How a computed minibinder for a folate-pathway enzyme responded to changes at its interface

The target is 2-amino-4-hydroxy-6-hydroxymethyldihydropteridine pyrophosphokinase from Sphingomonadaceae, an enzyme of folate biosynthesis. The site chosen on it poses a mixed chemical problem. Nonpolar residues such as Val166, Leu169 and Pro143 lie among many arginines and a few acids, much of it on loops. A binder has to cover the greasy parts while giving the charged groups suitable partners.

The target sequence is: MAKTSESGKKAGAKASKKKPAPRAQAKTRYLIALGSNRYRQGPPRRMIGRAIKALEKAGLDVKARSPVIATDPLGPGTRRYANAAIRAKSDLSPPELLTLCKKIEHKLGRRSGRRWGDRAIDLDLILWSGGCWSGEALTLPHPEFRKRGFVLDPLAAIAPRWRDPVTGLTVRHLRHRLRRNIPVDRRGNHP

The 63-residue starting binder has two helices joined by a long loop, with a further loop at its N-terminus: DDPESVPLLSPEERREFWKKVLEHHYETLEKYGPSFLSPDPLSREELKKSMEEMLKEAEEIMQ

Predicted starting complex, target first:
């Protein structure tokens, strides 16, 4: 039985080499996670929508939005979380996009006095089509995204085949791997 | 529009990148606190162990 993998498509090379004249900055793609667990001007899912609109108004070309996932509070007295992800194109570098995201977080009410439980919205860069970035208070891919179902689920909805350059696994594979490692009963309950 | 062709790091590049992650991520958490992505951050040891296991599995898959 023959096999068929083939055909890489590459056609004859041709390189027409243009002498290092590419000056136009090519846009790259980003996966960005959004999360909210505080009311500021409405419920957390509304905050996610406002953050996405603010990114678009600042010029980010949003190509896909995941559904918003609501999760139960972590314990008594805590608020419900809302999580989502977007896929976007931008000519901003990773640190420039981080700066924009931090600006939007501040505009929408990031509080500096209470660190962990007093945030209206968080925007985190997760993956970049340029590969890896490390420096200037930013690491891509984000170091903890592979361990967080509330990140992988929305990412898988909008970019399941996106490869993590560090592991070589796609978002779909990473999500599947995480789900196999969570101890659950037949009804999906967790201890 | 999933980019399947993002270049993979070599095994040595993965290890070098991960060293930077272990240094940089925890400094960022100390300066700015955790985000919703890291409300209960993994310790350095937990993150290191998790990544080592994941890279081993990925190498077996990518063969």

Every structure and every binding effect described here was computed; none was measured in a laboratory. The starting design was the first running best, and each variant was compared with the running best of its moment.

The variant E57F/I61L changed two residues on helix 2 of the binder. Glu57 had packed against the target's Arg177 and formed a salt bridge with it, while Ile61 had packed on Leu169. The pair was predicted to be neutral, so the running best stayed as it was. Phe57 lay against Arg177 and Leu169, and Leu61 only grazed Leu169. The added nonpolar contact may have offset the lost charge pairing.

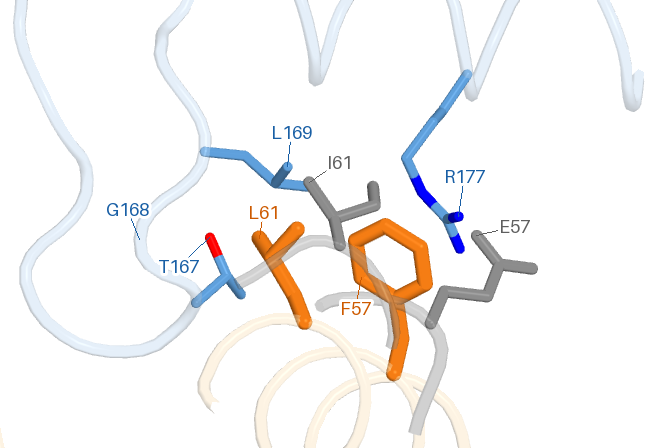
Binder changes E57F and I61L near target residues Thr167, Gly168, Leu169 and Arg177, with the old side chains gray, the new ones orange and the target's blue. Only one of the repeated predictions is pictured each time, with dashes for its possible hydrogen bonds; the text counts only contacts that most of the models share.

V6L/D40L altered the N-terminal loop and the loop between the helices. Val6 had packed on the target's Ser129 and Pro165; Asp40 had used its backbone to hydrogen-bond Arg148. Predicted binding was essentially unchanged, and the variant was not carried forward. Leu6 now met Ser129 and Trp162, while Leu40 kept the backbone bond and touched Gly75. Position 6 probably tolerates Leu because it is still nonpolar.

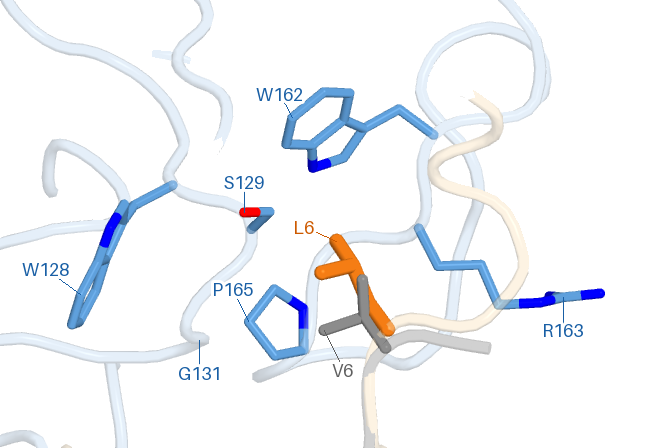
Binder change V6L near target residues Trp128, Ser129, Gly131, Trp162, Arg163 and Pro165.

G33E/P41S fell at either end of the loop between the helices. Gly33 had made slight contact with the target's Trp116 and Arg119, and Pro41 with Glu144 and Arg148. Predicted binding was much weaker, and the running best was kept. Neither new residue settled into a reliable position, so the contacts do not explain the drop or say which change caused it.

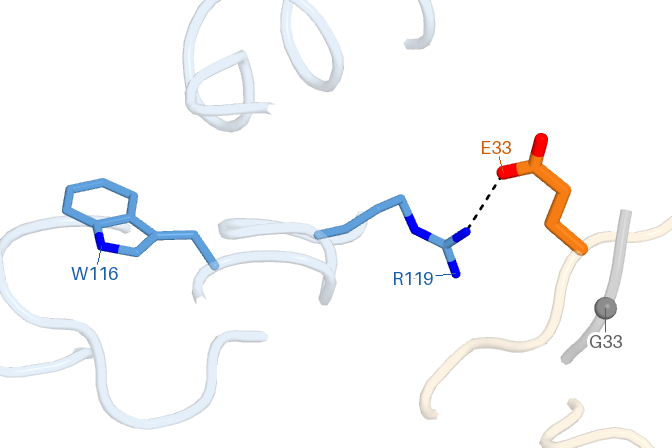
Binder change G33E near target residues Trp116 and Arg119.

In E4I/E30R, one change was in the N-terminal loop and the other near the end of helix 1. Glu4 had lightly touched the target's Arg163, and Glu30 its Arg115. The variant was predicted to be neutral and was set aside. Ile4 packed on Arg29, Ser129 and Trp162 and shared a backbone-to-backbone hydrogen bond with Arg163; Arg30 found no steady partner. Like charge may have kept Arg30 from pairing with Arg115.

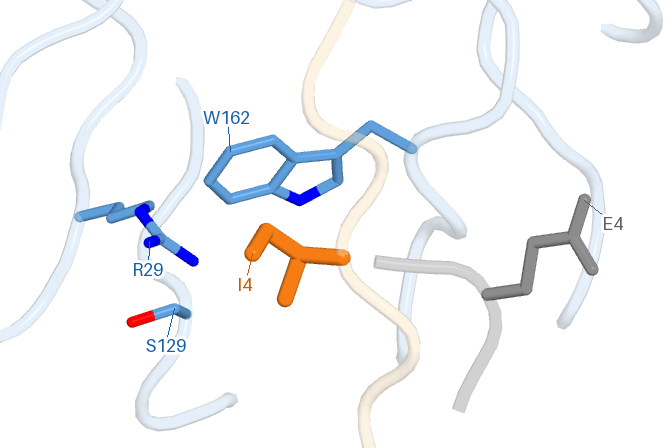
Binder change E4I near target residues Arg29, Ser129 and Trp162, with the old binder laid onto the new pose.

V21Y/L42D joined a change in the middle of helix 1 to one in the loop before helix 2. Val21 had packed on the target's Pro143, and Leu42 had brushed Glu144, Lys147 and Arg148. No real change in binding was predicted, and the running best stood. Tyr21 reached Thr139, Pro141 and Pro143, with side-chain hydrogen bonds to the backbone of Pro141 and to Arg146. Asp42 formed a salt bridge with Lys147 but sat near the like-charged Glu144. These gains may have been cancelled by losses elsewhere, including the binder's Leu9 backbone bond to Pro165.

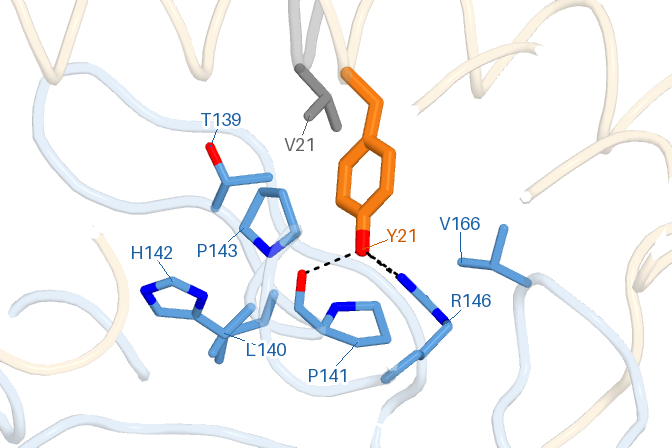
Binder change V21Y near target residues Thr139, Leu140, Pro141, His142, Pro143, Arg146 and Val166.

F17L/S50W placed one change on each helix. Phe17 had packed on the target's Cys132, Ser134, Thr139, Pro141 and Val166, while Ser50 had only skimmed Lys147. Predicted binding was weaker, and the variant was dropped. Leu17 kept Cys132 and Val166 and met Pro165, but lost the other three; Trp50 packed on Arg146 and Lys147. The smaller side chain at position 17 may have covered too little, though the pair does not isolate it.

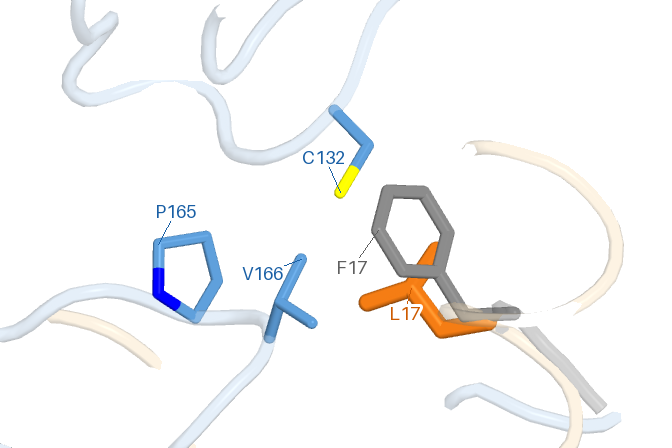
Binder change F17L near target residues Cys132, Pro165 and Val166, with the old binder laid onto the new pose.

V6I/H25R returned to the N-terminal loop and also changed helix 1. Val6 had packed on the target's Ser129 and Pro165; His25 had packed on Pro143 and Glu144 and hydrogen-bonded to Glu144. The variant was predicted to be neutral, leaving the running best in place. Ile6 added Trp162 to its neighbors, and Arg25 stayed on Pro143 with a salt bridge to Glu144. Both replacements preserved the general character of the contact, which may be why little changed.

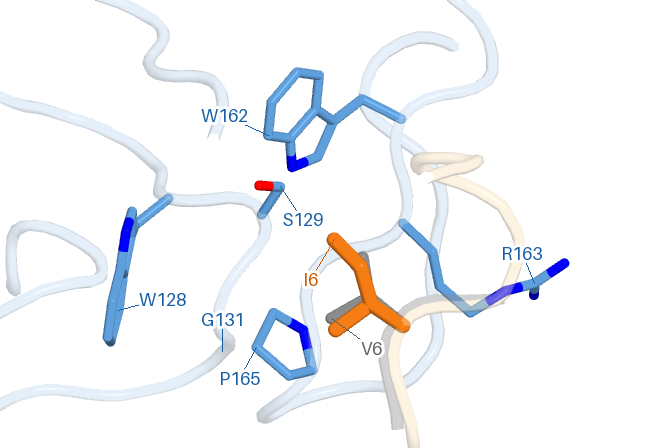
Binder change V6I near target residues Trp128, Ser129, Gly131, Trp162, Arg163 and Pro165.

F17Y/F36W swapped aromatics for aromatics, on helix 1 and in the loop between the helices. Phe17 had the contacts already described. Phe36 had packed on the target's Gly35, Asn83, Asp122 and Phe150, with a backbone hydrogen bond to Asp122. Predicted binding held level, and the changes were not adopted. Tyr17 lost Ser134 but gained a side-chain hydrogen bond to the backbone of Pro141. Trp36 kept its backbone bond and exchanged Asn83 and Phe150 for Tyr81. Retained aromatic bulk is a plausible reason for the tolerance.

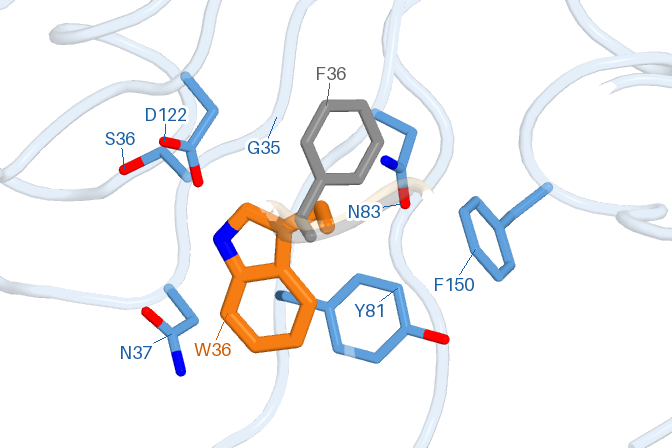
Binder change F36W near target residues Gly35, Ser36, Asn37, Tyr81, Asn83, Asp122 and Phe150.

P3G/H24V affected the N-terminal loop and helix 1. Pro3 had lightly touched the target's Arg29 and Arg161, and His24 had made similarly slight contact with Ser134, Gly135 and Thr139. Predicted binding was stronger, and this variant became the running best. Val24 packed on Gly135, Ala137 and Leu138, whereas Gly3 still made only light contacts. A nonpolar side chain probably suits that patch better than His, but the pair was not separated.

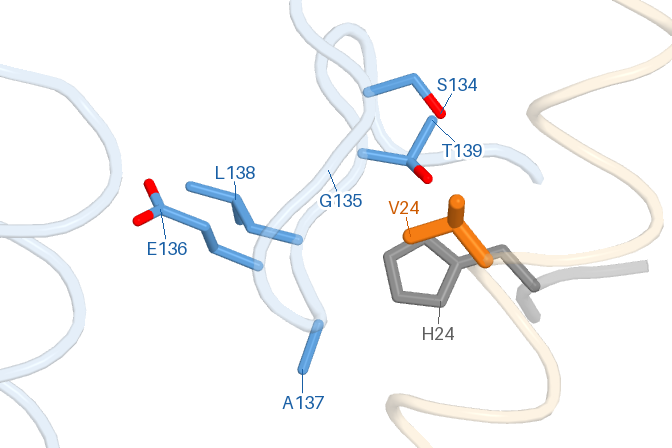
Binder change H24V near target residues Ser134, Gly135, Glu136, Ala137, Leu138 and Thr139.

P41V/L42E changed neighbors in the loop just before helix 2. Pro41 had grazed the target's Glu144, and Leu42 had hydrogen-bonded to it through its backbone. The pair was predicted to be strongly deleterious, and the running best was retained. Neither new residue took a dependable position. Repulsion between Glu42 and Glu144 is possible but cannot be the whole story, since Asp42 had been tolerated alongside V21Y.

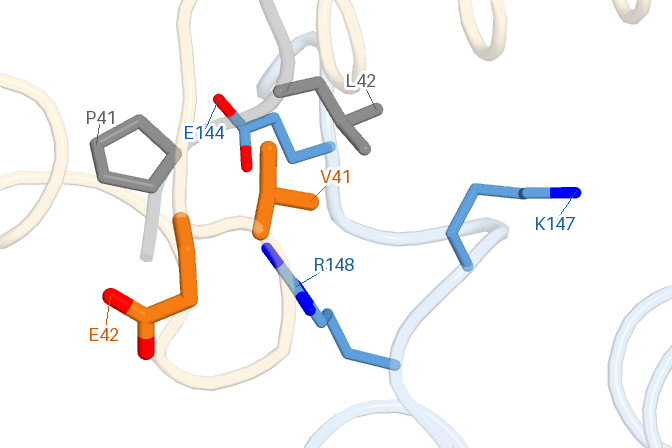
Binder changes L42E and P41V near target residues Glu144, Lys147 and Arg148, with the variant laid onto the earlier design's pose.

F17V/M54Y again touched both helices. Phe17 still had its broad contacts with the target, and Met54 had packed on Arg146, Thr167 and Arg177. Predicted binding was weaker, so the variant went no further. Val17 retained only Cys132. Tyr54 added Leu174 and side-chain hydrogen bonds to Arg177 and the backbone of Arg146. Lost bulk at position 17 may have outweighed those gains.

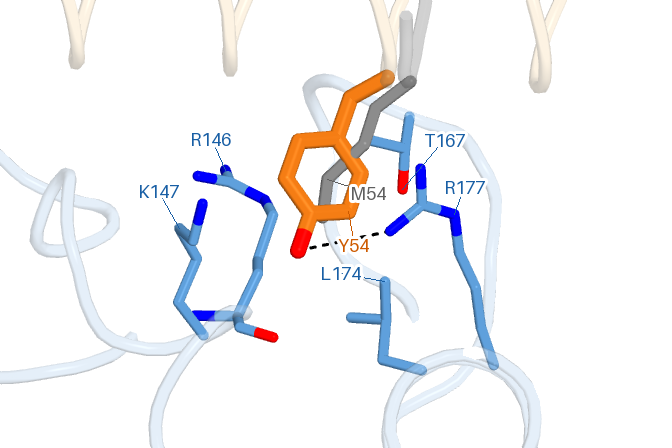
Binder change M54Y near target residues Arg146, Lys147, Thr167, Leu174 and Arg177.

Y32D/E57N changed the end of helix 1 and the middle of helix 2. Tyr32 had packed on the target's Leu98 and Lys102 and hydrogen-bonded to Arg119 through its backbone. Glu57 had packed on Arg177 and formed salt bridges with Arg177 and Arg180. The prediction was much weaker binding, and the running best remained. Asp32 kept only the backbone bond, and Asn57 kept the packing without the salt bridges. Loss of the aromatic ring, of the charge, or of both could be responsible.

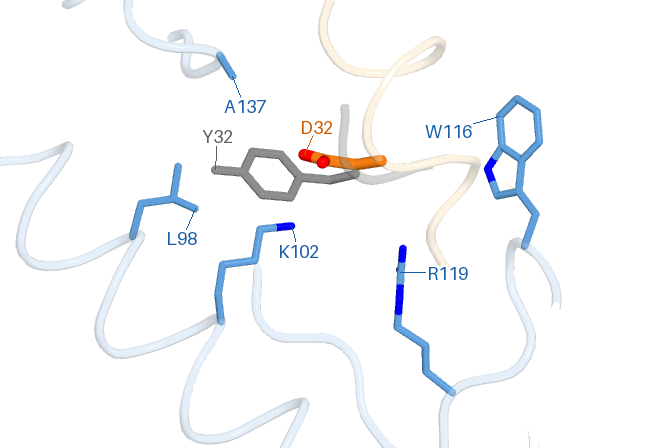
Binder change Y32D near target residues Leu98, Lys102, Trp116, Arg119 and Ala137.

L8V/L37V trimmed two loop residues. Leu8 had made slight contacts along the target's Asp164 to Gly168, and Leu37 had packed on Asp124 and Val151. The variant was predicted to be beneficial and became the running best. Val8 packed on Gly168. Val37 kept its neighbors, added His142 and made a backbone hydrogen bond to Arg148. The smaller side chains may simply fit better, although new salt bridges from the binder's Asp2 to Arg161 and Glu4 to Arg29 appeared as well.

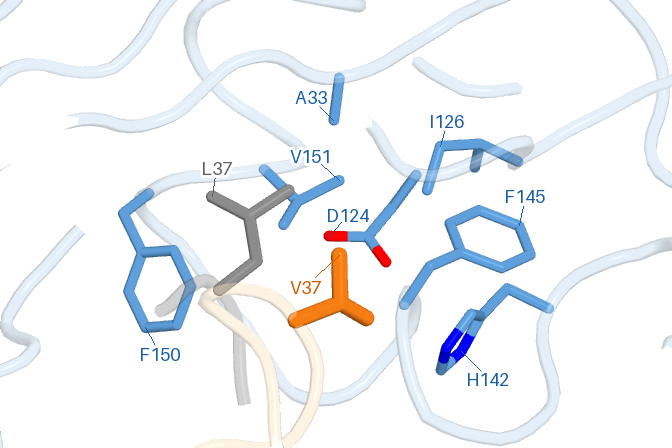
Binder change L37V near target residues Ala33, Asp124, Ile126, His142, Phe145, Phe150 and Val151.

S5D/P39R changed the N-terminal loop and the loop between the helices. Ser5 had no steady contact with the target, and Pro39 had only brushed Arg148 and Phe150. Predicted binding was stronger, and the variant was carried forward as the running best. Asp5 formed a salt bridge with Arg29, while Arg39 packed on Tyr81 and made a backbone hydrogen bond to Arg148. Opposite charge at Arg29 is a likely contributor, but the share of each change is unknown.

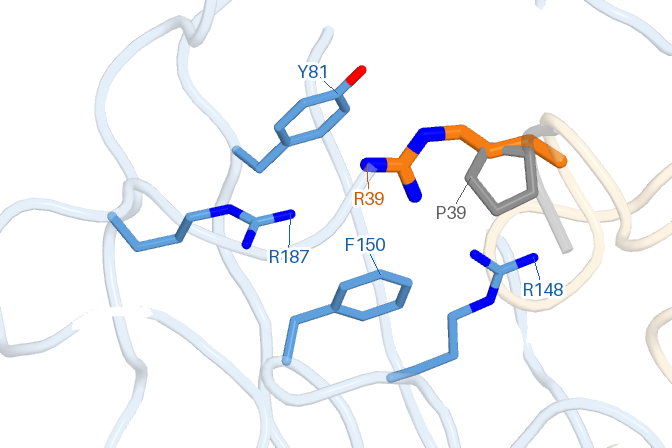
Binder change P39R near target residues Tyr81, Arg148, Phe150 and Arg187.

V21L/S50D paired a change on helix 1 with one on helix 2. Val21 had packed on the target's Thr139 and Pro143, and Ser50 had barely met Lys147. The pair was predicted to be deleterious, and the running best was unchanged. Leu21 kept Pro143 but lost Thr139, while Asp50 formed salt bridges with Lys147 and Arg177. Those apparently did not make up for contacts lost elsewhere, among them the binder's Arg14 side-chain bond to the backbone of Thr167.

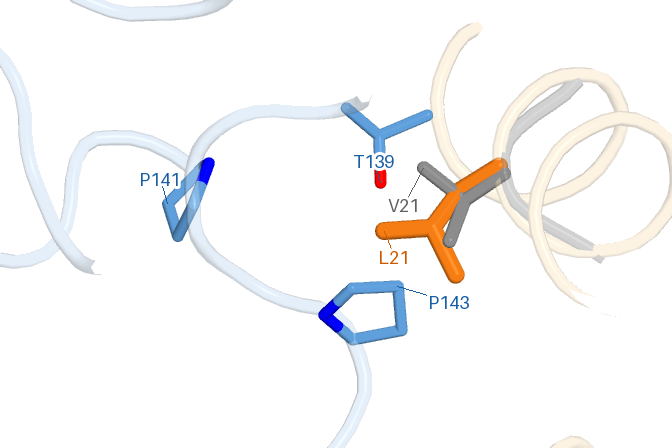
Binder change V21L near target residues Thr139, Pro141 and Pro143.

Y32I/L47E changed the end of helix 1 and the start of helix 2. Tyr32 had packed on the target's Ala137, and Leu47 on Pro143. Predicted binding was much weaker, and the variant was rejected. Ile32 only skimmed Arg114 and Ala137; Glu47 formed a salt bridge with Lys147 but lay near the like-charged Glu144. Losing the aromatic ring, or a nonpolar contact on Pro143, may have been costly.

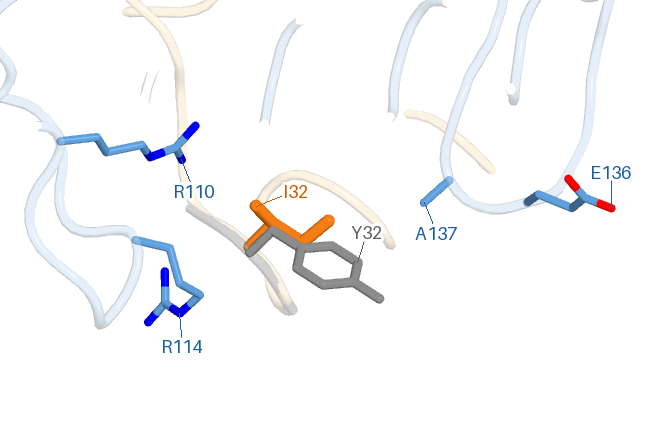
Binder change Y32I near target residues Arg110, Arg114, Glu136 and Ala137.

The overall best was therefore the S5D/P39R variant, which also carries P3G, H24V, L8V and L37V. Its predicted binding is much stronger than that of the starting design. Its sequence is: DDGEDVPVLSPEERREFWKKVLEVHYETLEKYGPSFVSRDPLSREELKKSMEEMLKEAEEIMQ

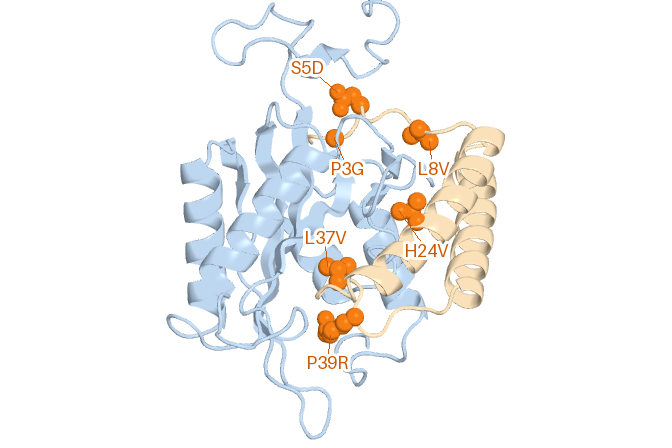
The whole final complex, with the target pale blue, the binder pale orange and the side chains that differ from the start shown as orange spheres.

For this target, the predictions favor a nonpolar core on the binder's helix 1. Position 17 seems to want a large aromatic: Tyr was tolerated, while Leu and Val each appeared in a weaker pair. Val is favored at 24, facing Gly135, Ala137 and Leu138. Position 21 accepted Val or Tyr, and position 25 accepted His or Arg opposite the target's Glu144. Tyr32 looks worth keeping, since both pairs that replaced it were much weaker, though neither isolates it.

In the loops, the predictions favor a nonpolar residue at 6, an aromatic at 36, and Val at 8 and 37. Acids at 2, 4 and 5 suit the nearby arginines, although Ile4 was also tolerated. Arg39 came with a gain, shared with Asp5. On helix 2, Leu47, Met54 and Leu55 supply nonpolar contact, and Glu57 pairs with Arg177 and Arg180, though Phe57 was tolerated.

The predictions advise against shrinking position 17, and urge caution in replacing Gly33 or Pro41 or in placing an acid near Glu144. That caution is provisional, because these changes were tried only in pairs and Asp42 proved neutral in one of them. New salt bridges alone did not guarantee stronger predicted binding.